User: The target is a polymerase nucleotidyl transferase domain-containing protein from Candidatus Magnetominusculus xianensis.

Target sequence: MATRSNTTSKELLLKIKELQPELKKRFSVRSIGLFGSTATGLSNEQSDVDILVELDEPTFDHYMELKFRLEEALGCDVDLVLKDTLKPRLKPIIEKEVRYG

Starting nanobody, numbered sequentially: EVQLVESGGGVVQPGGSLRLSCVASRITVEDHLMAWYRQTPGNQRDWLATIWTNGRTEYADSVKGRFTVSRDNAKNTVYLQMNSLRPEDTALYYCRDGVKSYWGQGTLVTVSS

This is the structural model for those sequences.
């Protein structure tokens, strides 16, 4: 039987995939994926969703507007991380678990 | 629950300087992007400056060259150094954790002769 966390992860990735043309146009998103407990299937419904992004124009305005748009679309709080701000030791760990949309 | 406590506001003459502090609890400022905003009555909060997790800083045009954001990771504190203050800098100043979207309670800066 499928776990609720796996089903939720697939639903979130589908929504993210549907949003990508808008996200690219409005916020310069180059890549977007899930990581953390949501991506590994260990989250509950109250957990924040961890999202890793690359932006072509990584301004604070694009970051905050993207975060708000994702929270609106996904119906949950989003921990949004710019890939280029990851500490070097964390980058390979997160990249192994990230699931891109 | 995350708490952000701003301090260091006060009354200063035009051309003066102030240093604001934002002490964080339940988050590590080094691991979160942290931002400064200000608000005047009847207006939305205006973004001023951000320090990203990798240490990169970014400023609104209105304060670039006059304001500097920094952090002291050992004290879990973010600072806003404000130089060459003008009457239009009078506002309630807030720090914000951009990752979790938490706000502080604000510290008042008044610039008047």
């Amino acid at each position: 039987m499928a776990t609720r966390s796996n089903t939720t992860s697939k639903e979130l990735l589908l929504k993210i995939k549907e949003l990508q043309p808008e996200l690219k146009k409005r916020f310069s998103v180059r890549s977007i994926g899930l990581f953390g407990s949501t991506a590994t299937g260990l989250s509950n419904e109250q957990s924040d969703v961890d999202i890793l992004v690359e932006l072509d124009e990584p301004t604070f305005d694009h970051y905050m507007e993207l975060k708000f748009r994702l929270e609106e679309a996904l119906g949950c709080d989003v921990d949004l991380v710019l890939k280029d701000t990851l500490k070097p030791r964390l980058k390979p760990i997160i990249e192994k678990e990230v699931r891109y949309g | 629950e995350v708490q952000l406590v701003e301090s260091g506001g006060g009354v200063v003459q035009p051309g003066g300087s102030l240093r604001l502090s934002c002490v964080a609890s339940r988050i590590t400022v080094e691991d979160h992007l942290m931002a400064w905003y200000r608000q005047t009555p009847g207006n939305q909060r205006d973004w001023l400056a951000t320090i990203w997790t990798n240490g990169r800083t970014e400023y609104a045009d209105s304060v670039k060259g006059r304001f500097t954001v920094s952090r002291d990771n050992a004290k879990n504190t973010v600072y806003l150094q404000m130089n060459s203050l003008r009457p239009e800098d009078t506002a309630l100043y807030y720090c914000r954790d951009g990752v979790k979207s938490y706000w502080g309670q604000g510290t008042l800066v008044t610039v008047s002769s």

All structures and binding effects here are computed predictions that experiments would have to confirm.

The first round is T50->M, in the binder's CDR2, where threonine rests against target F60. What happens?

Expert: Predicted affinity is far lower, and the starting design stays. No reliable binding arrangement emerges, perhaps because the longer methionine crowds the space F60 occupies.

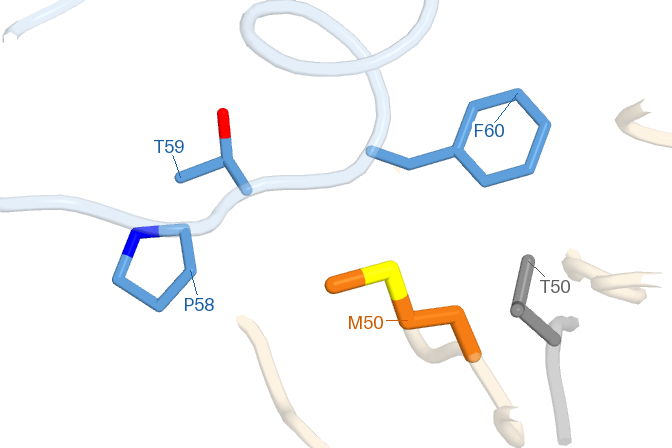
T50->M near target P58, T59 and F60, with the old side chain gray, the new one orange and target residues blue. These views use one predicted model apiece and draw its polar contacts as dashes; the description keeps to bonds found in a majority of the models.

User: What about E30->T/R96->K? In CDR1, E30 lies against target K87 and forms a salt bridge with it, while R96 in CDR3 grazes target M64.

Expert: The pair ranks far worse and is dropped. The complex has no dependable placement. Threonine cannot supply the salt bridge, but neither replacement can be blamed separately.

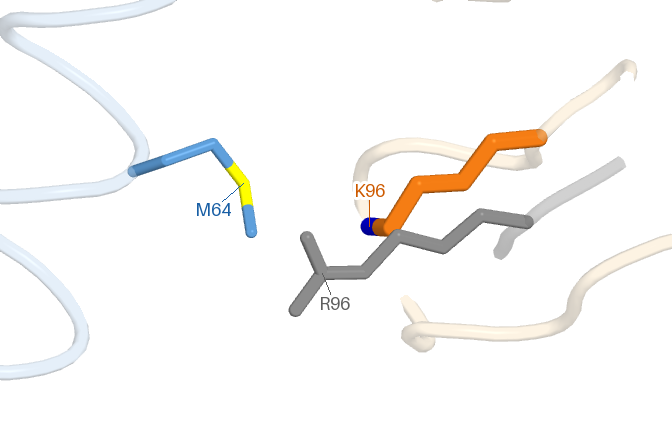
R96->K beside target M64.

User: T53 in CDR2 hydrogen-bonds to target T85, including its backbone. How does T53->Q fare?

Expert: It ranks better and becomes the best design so far. Glutamine lies against T85 without those hydrogen bonds, so its longer side chain may offer a fit that outweighs them.

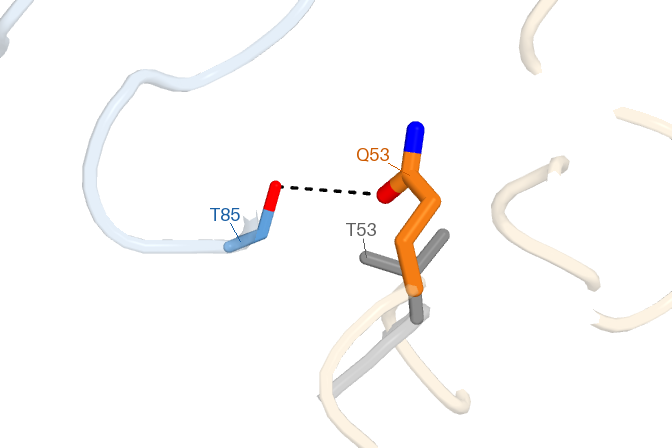
T53->Q beside target T85.

User: Next is L33->I/E58->P. L33 in CDR1 touches target F60 and Y63. E58 in CDR2 lies against target T59 and F60 and hydrogen-bonds to the F60 backbone.

Expert: Predicted affinity is much lower, so both are discarded. Isoleucine still touches both rings, but proline makes no lasting contact. Binder W47 and T50 lose F60, and E30 stops resting on K87. Binder Y37 and R96 gain polar contacts with target D61, and R96 meets F60. The interface appears to shift, though either replacement could be responsible.

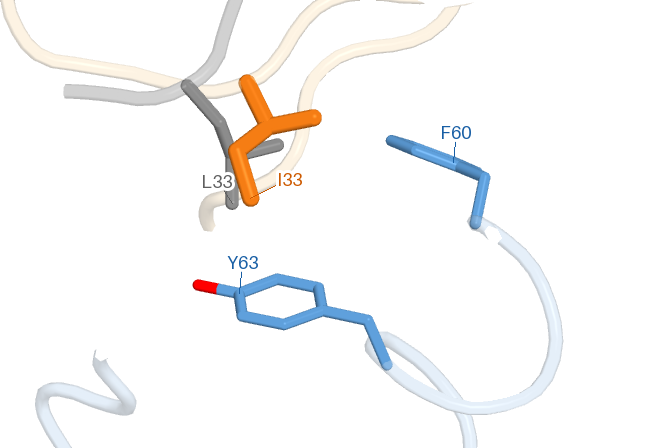
L33->I beside target F60 and Y63.

User: And R96->L, where the binder's arginine only brushes target M64 and F68?

Expert: Predicted affinity is higher, and L96 joins Q53 in the best design so far. Leucine touches F60 and M64 only lightly. The gain may come from removing a charge beside a hydrophobic patch.

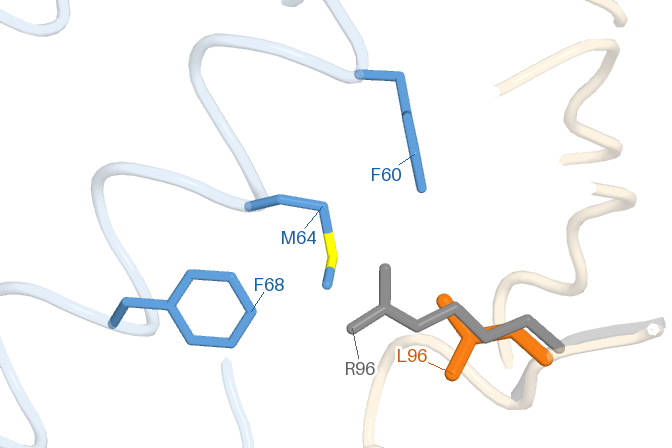
R96->L near target F60, M64 and F68.

User: In this design, D31 of CDR1 has only slight contact with target K87. What does D31->N do?

Expert: It ranks about the same, and D31 stays. Asparagine hydrogen-bonds to K87, plausibly trading charge attraction for a neutral interaction of similar value.

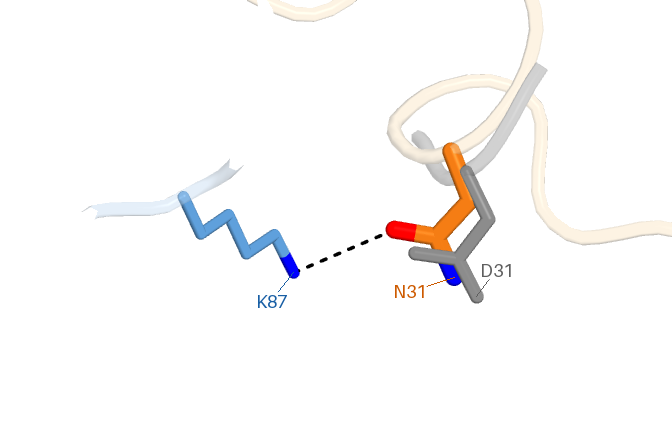
D31->N beside target K87.

User: E58->D shortens the binder side chain that lies on target T59 and F60 and bonds to the F60 backbone. How does it rank?

Expert: Worse, so glutamate remains. Aspartate holds no steady contact, and binder W52 loses T59. The charge is unchanged, which suggests that reach matters: one carbon less seems to leave the backbone too far away.

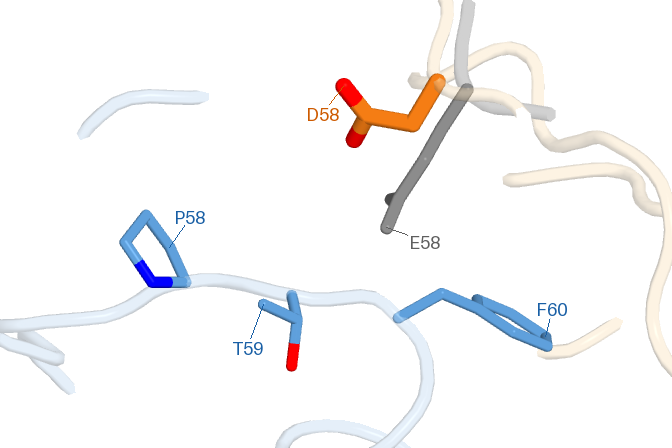
E58->D near target P58, T59 and F60.

User: What about T50->K/R56->P in CDR2? T50 touches target F60, and R56 hydrogen-bonds to the backbone of target P58.

Expert: Predicted affinity is far lower, and neither is kept. No convincing complex is modelled. Lysine may crowd F60 with a long, charged side chain, while proline cannot donate the hydrogen bond and may distort the loop. Their effects cannot be separated.

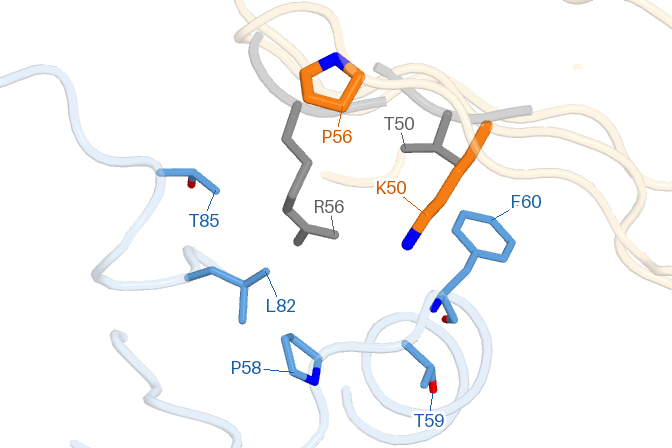
T50->K/R56->P near target P58, T59, F60, L82 and T85.

User: K100 in CDR3 forms salt bridges with target D48 and D79 and lies against D79. What follows from K100->L?

Expert: The design ranks worse, and lysine stays. Leucine merely grazes D79, and neighbouring binder V99 loses its contact there too. This acidic pair probably needs a positive partner.

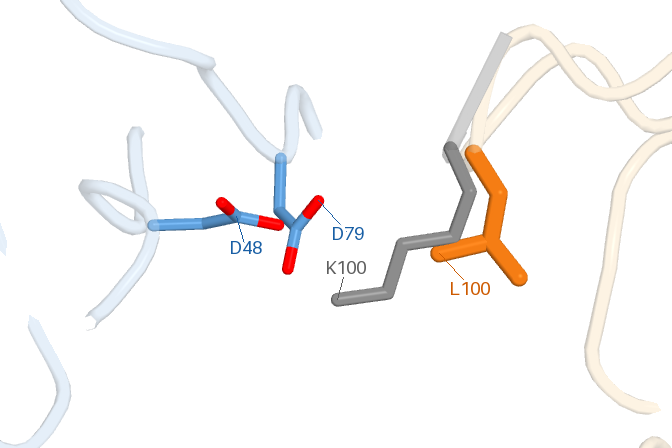
K100->L near target D48 and D79.

User: Now take L33->A/R56->H. The binder's leucine touches target F60 and Y63, and its arginine bonds to the target's P58 backbone.

Expert: Predicted affinity is essentially unchanged, and the pair is not adopted. Alanine hardly reaches F60, histidine has no stable contact, and binder W52, Q53 and E58 each lose a contact. However, binder N54 gains a backbone-to-backbone hydrogen bond with T85, and L96 settles against F60, which may offset the losses.

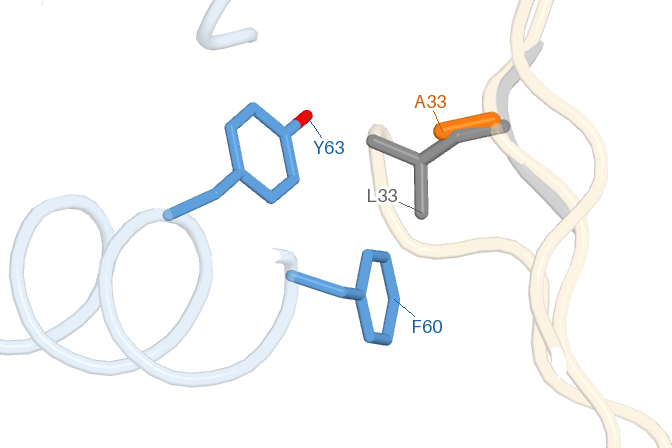
L33->A near target F60 and Y63.

User: How about L33->H alone, at the same spot against target F60 and Y63?

Expert: That ranks worse, so leucine remains. Histidine touches Y63 and T85 but leaves F60, which binder L96 now contacts. A rigid, polar ring probably suits this hydrophobic spot less well.

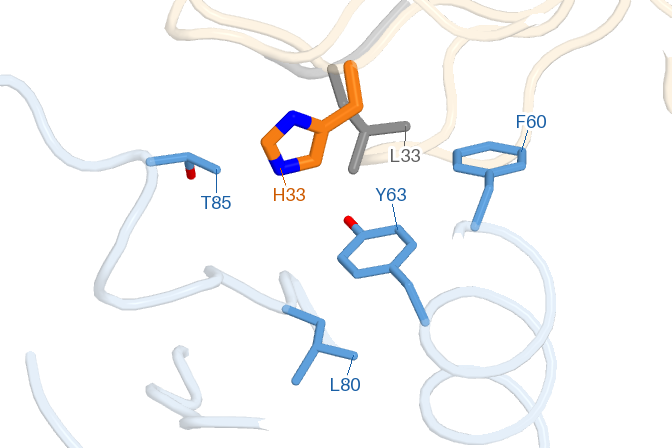
L33->H near target F60, Y63, L80 and T85.

User: Binder Q53 rests against target T85. What does Q53->T do in the current design?

Expert: Predicted affinity is lower, and Q53 stays. Threonine recovers its hydrogen bonds to T85, yet glutamine is again preferred. Extra hydrogen bonds need not help, possibly because they replace ones already made with water.

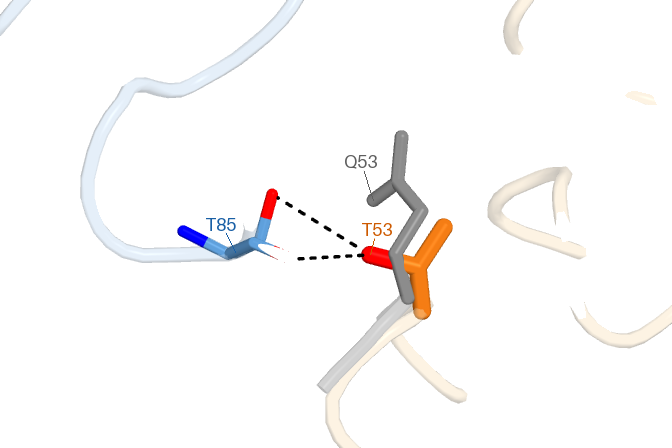
Q53->T beside target T85.

User: Next is N54->S/E58->L in CDR2. N54 hydrogen-bonds to the backbone of target D84 and touches T85. E58 lies on target T59 and F60, bonding to the latter's backbone.

Expert: Together they rank far worse and are set aside. The binder finds no reliable position. Serine may be too short for its bond and leucine's side chain cannot form one, so two anchors could be lost together.

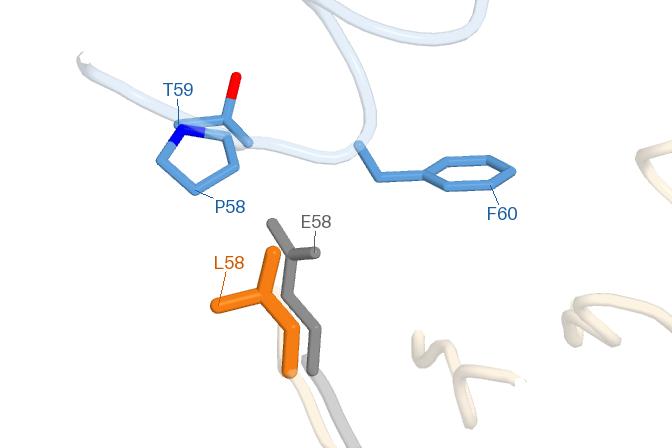
E58->L near target P58, T59 and F60.

User: What about L96->P, where the binder's leucine lightly touches target F60 and M64?

Expert: Predicted affinity is much lower, so L96 stays. Proline makes no persistent contact, binder A35 and Y37 lose F60, and W52 loses T59. Proline probably distorts the base of CDR3 and disturbs the surface around F60.

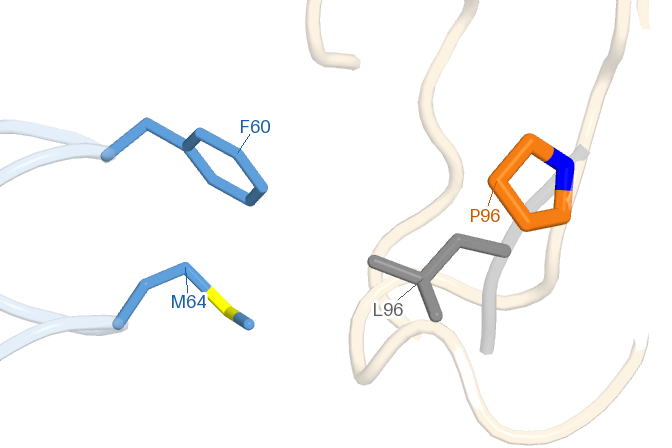
L96->P near target F60 and M64.

User: And N54->S by itself, replacing the binder residue that bonds to the target's D84 backbone and touches T85?

Expert: It ranks worse and is not kept. Serine has no steady contact, and binder W52 loses T85, so asparagine's reach seems to secure this edge. The drop is smaller than with E58->L included, suggesting that replacement did harm of its own.

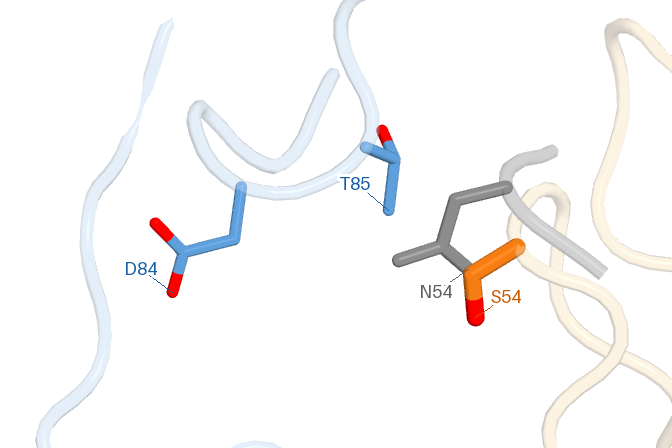
N54->S near target D84 and T85.

User: In CDR3, V99 touches target D79 and hydrogen-bonds through its backbone to target K67, while S101 grazes K67 and F68. How does V99->L/S101->T fare?

Expert: Predicted affinity is higher, and both enter the best design so far. Leucine keeps valine's contacts, threonine just brushes K67, and binder W52 loses T59. The contacts do not explain the gain. Leucine may fill the space better, but neither replacement can take sole credit.

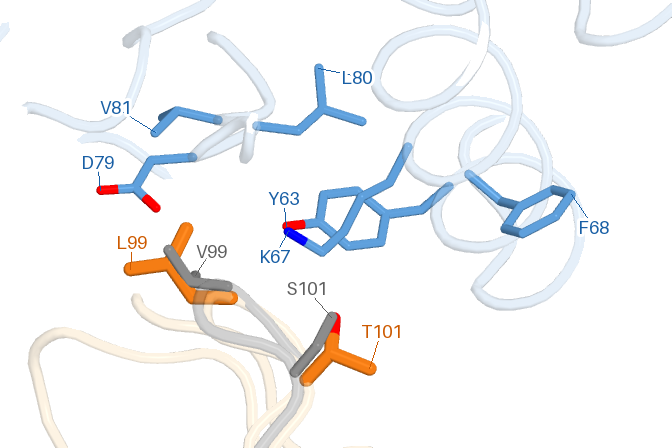
V99->L/S101->T near target Y63, K67, F68, D79, L80 and V81.

User: What about L99->T, given the binder leucine's contact with target D79 and backbone bond to K67?

Expert: The design ranks worse, and leucine stays. Threonine keeps the backbone bond but loses D79, although binder W52 regains T59. A smaller, polar side chain probably covers this surface less well.

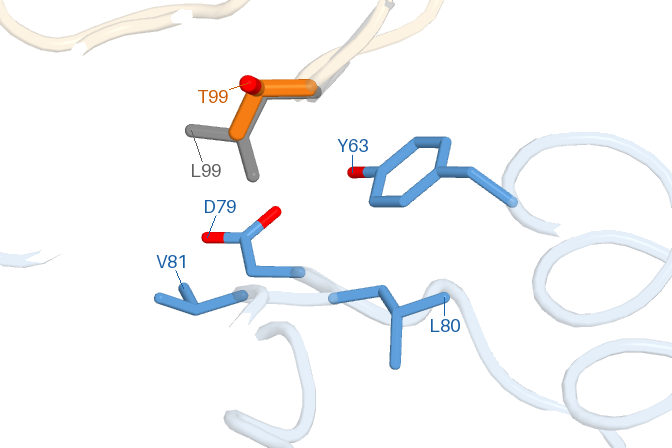
L99->T near target Y63, D79, L80 and V81.

User: L33->F puts an aromatic ring where the binder's leucine meets target F60 and Y63. What happens?

Expert: Predicted affinity is far lower, so L33 remains. Phenylalanine touches both rings, and binder Q53 gains a hydrogen bond to T85, so the contacts alone do not account for the drop. Given the histidine result, a ring may fit poorly here.

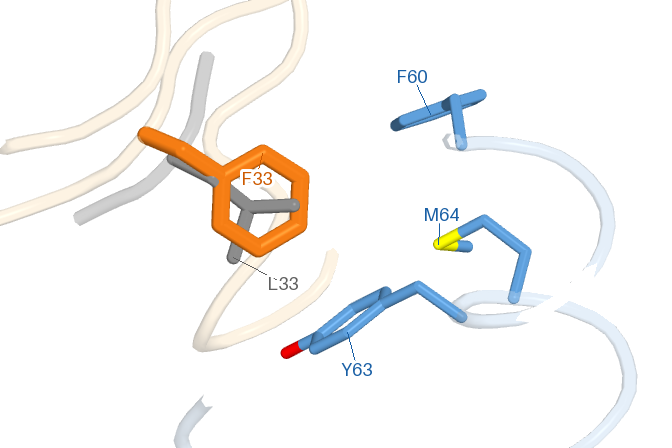
L33->F near target F60, Y63 and M64.

User: And L99->A, where the binder's leucine lies against target D79 and its backbone bonds to K67?

Expert: It ranks far worse and is discarded. The backbone bond survives, but the D79 contact goes. The decline from leucine to threonine to alanine suggests that this position needs nonpolar bulk.

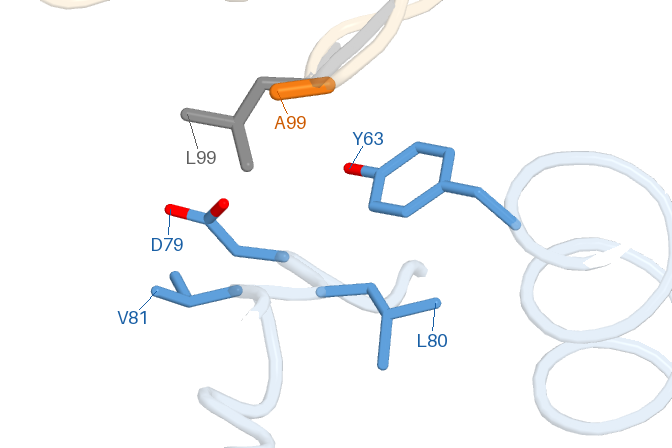
L99->A near target Y63, D79, L80 and V81.

User: Which design is best overall, and what does this target want?

Expert: The best carries T53->Q/R96->L/V99->L/S101->T. It ranks far better than the start, and its interface is predicted with confidence.

Final sequence: EVQLVESGGGVVQPGGSLRLSCVASRITVEDHLMAWYRQTPGNQRDWLATIWQNGRTEYADSVKGRFTVSRDNAKNTVYLQMNSLRPEDTALYYCLDGLKTYWGQGTLVTVSS

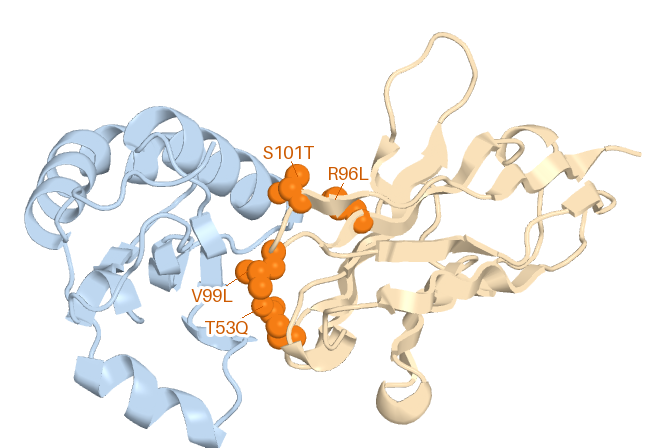
The final complex, with the target pale blue, the binder pale orange and side chains that differ from the start as orange spheres.

The predictions favor a close, largely hydrophobic fit around target F60 and Y63, formed by binder L33, A35, Y37, W47, T50 and W52. Position 50 appears to need a small side chain, and leucine beats arginine at nearby 96.

Around that core, they favor polar side chains with enough reach: E58 for the target's F60 backbone, N54 for its D84 backbone and Q53 against T85. Binder K100 supplies positive charge for target D48 and D79, with L99 adding bulk beside it. Binder E30 and D31 pair with target K87, although asparagine is tolerated at 31.

The predictions argue against rings at binder position 33, long side chains at 50, proline at 96, shortening 54, 58 or 99, and removing the charge at 100.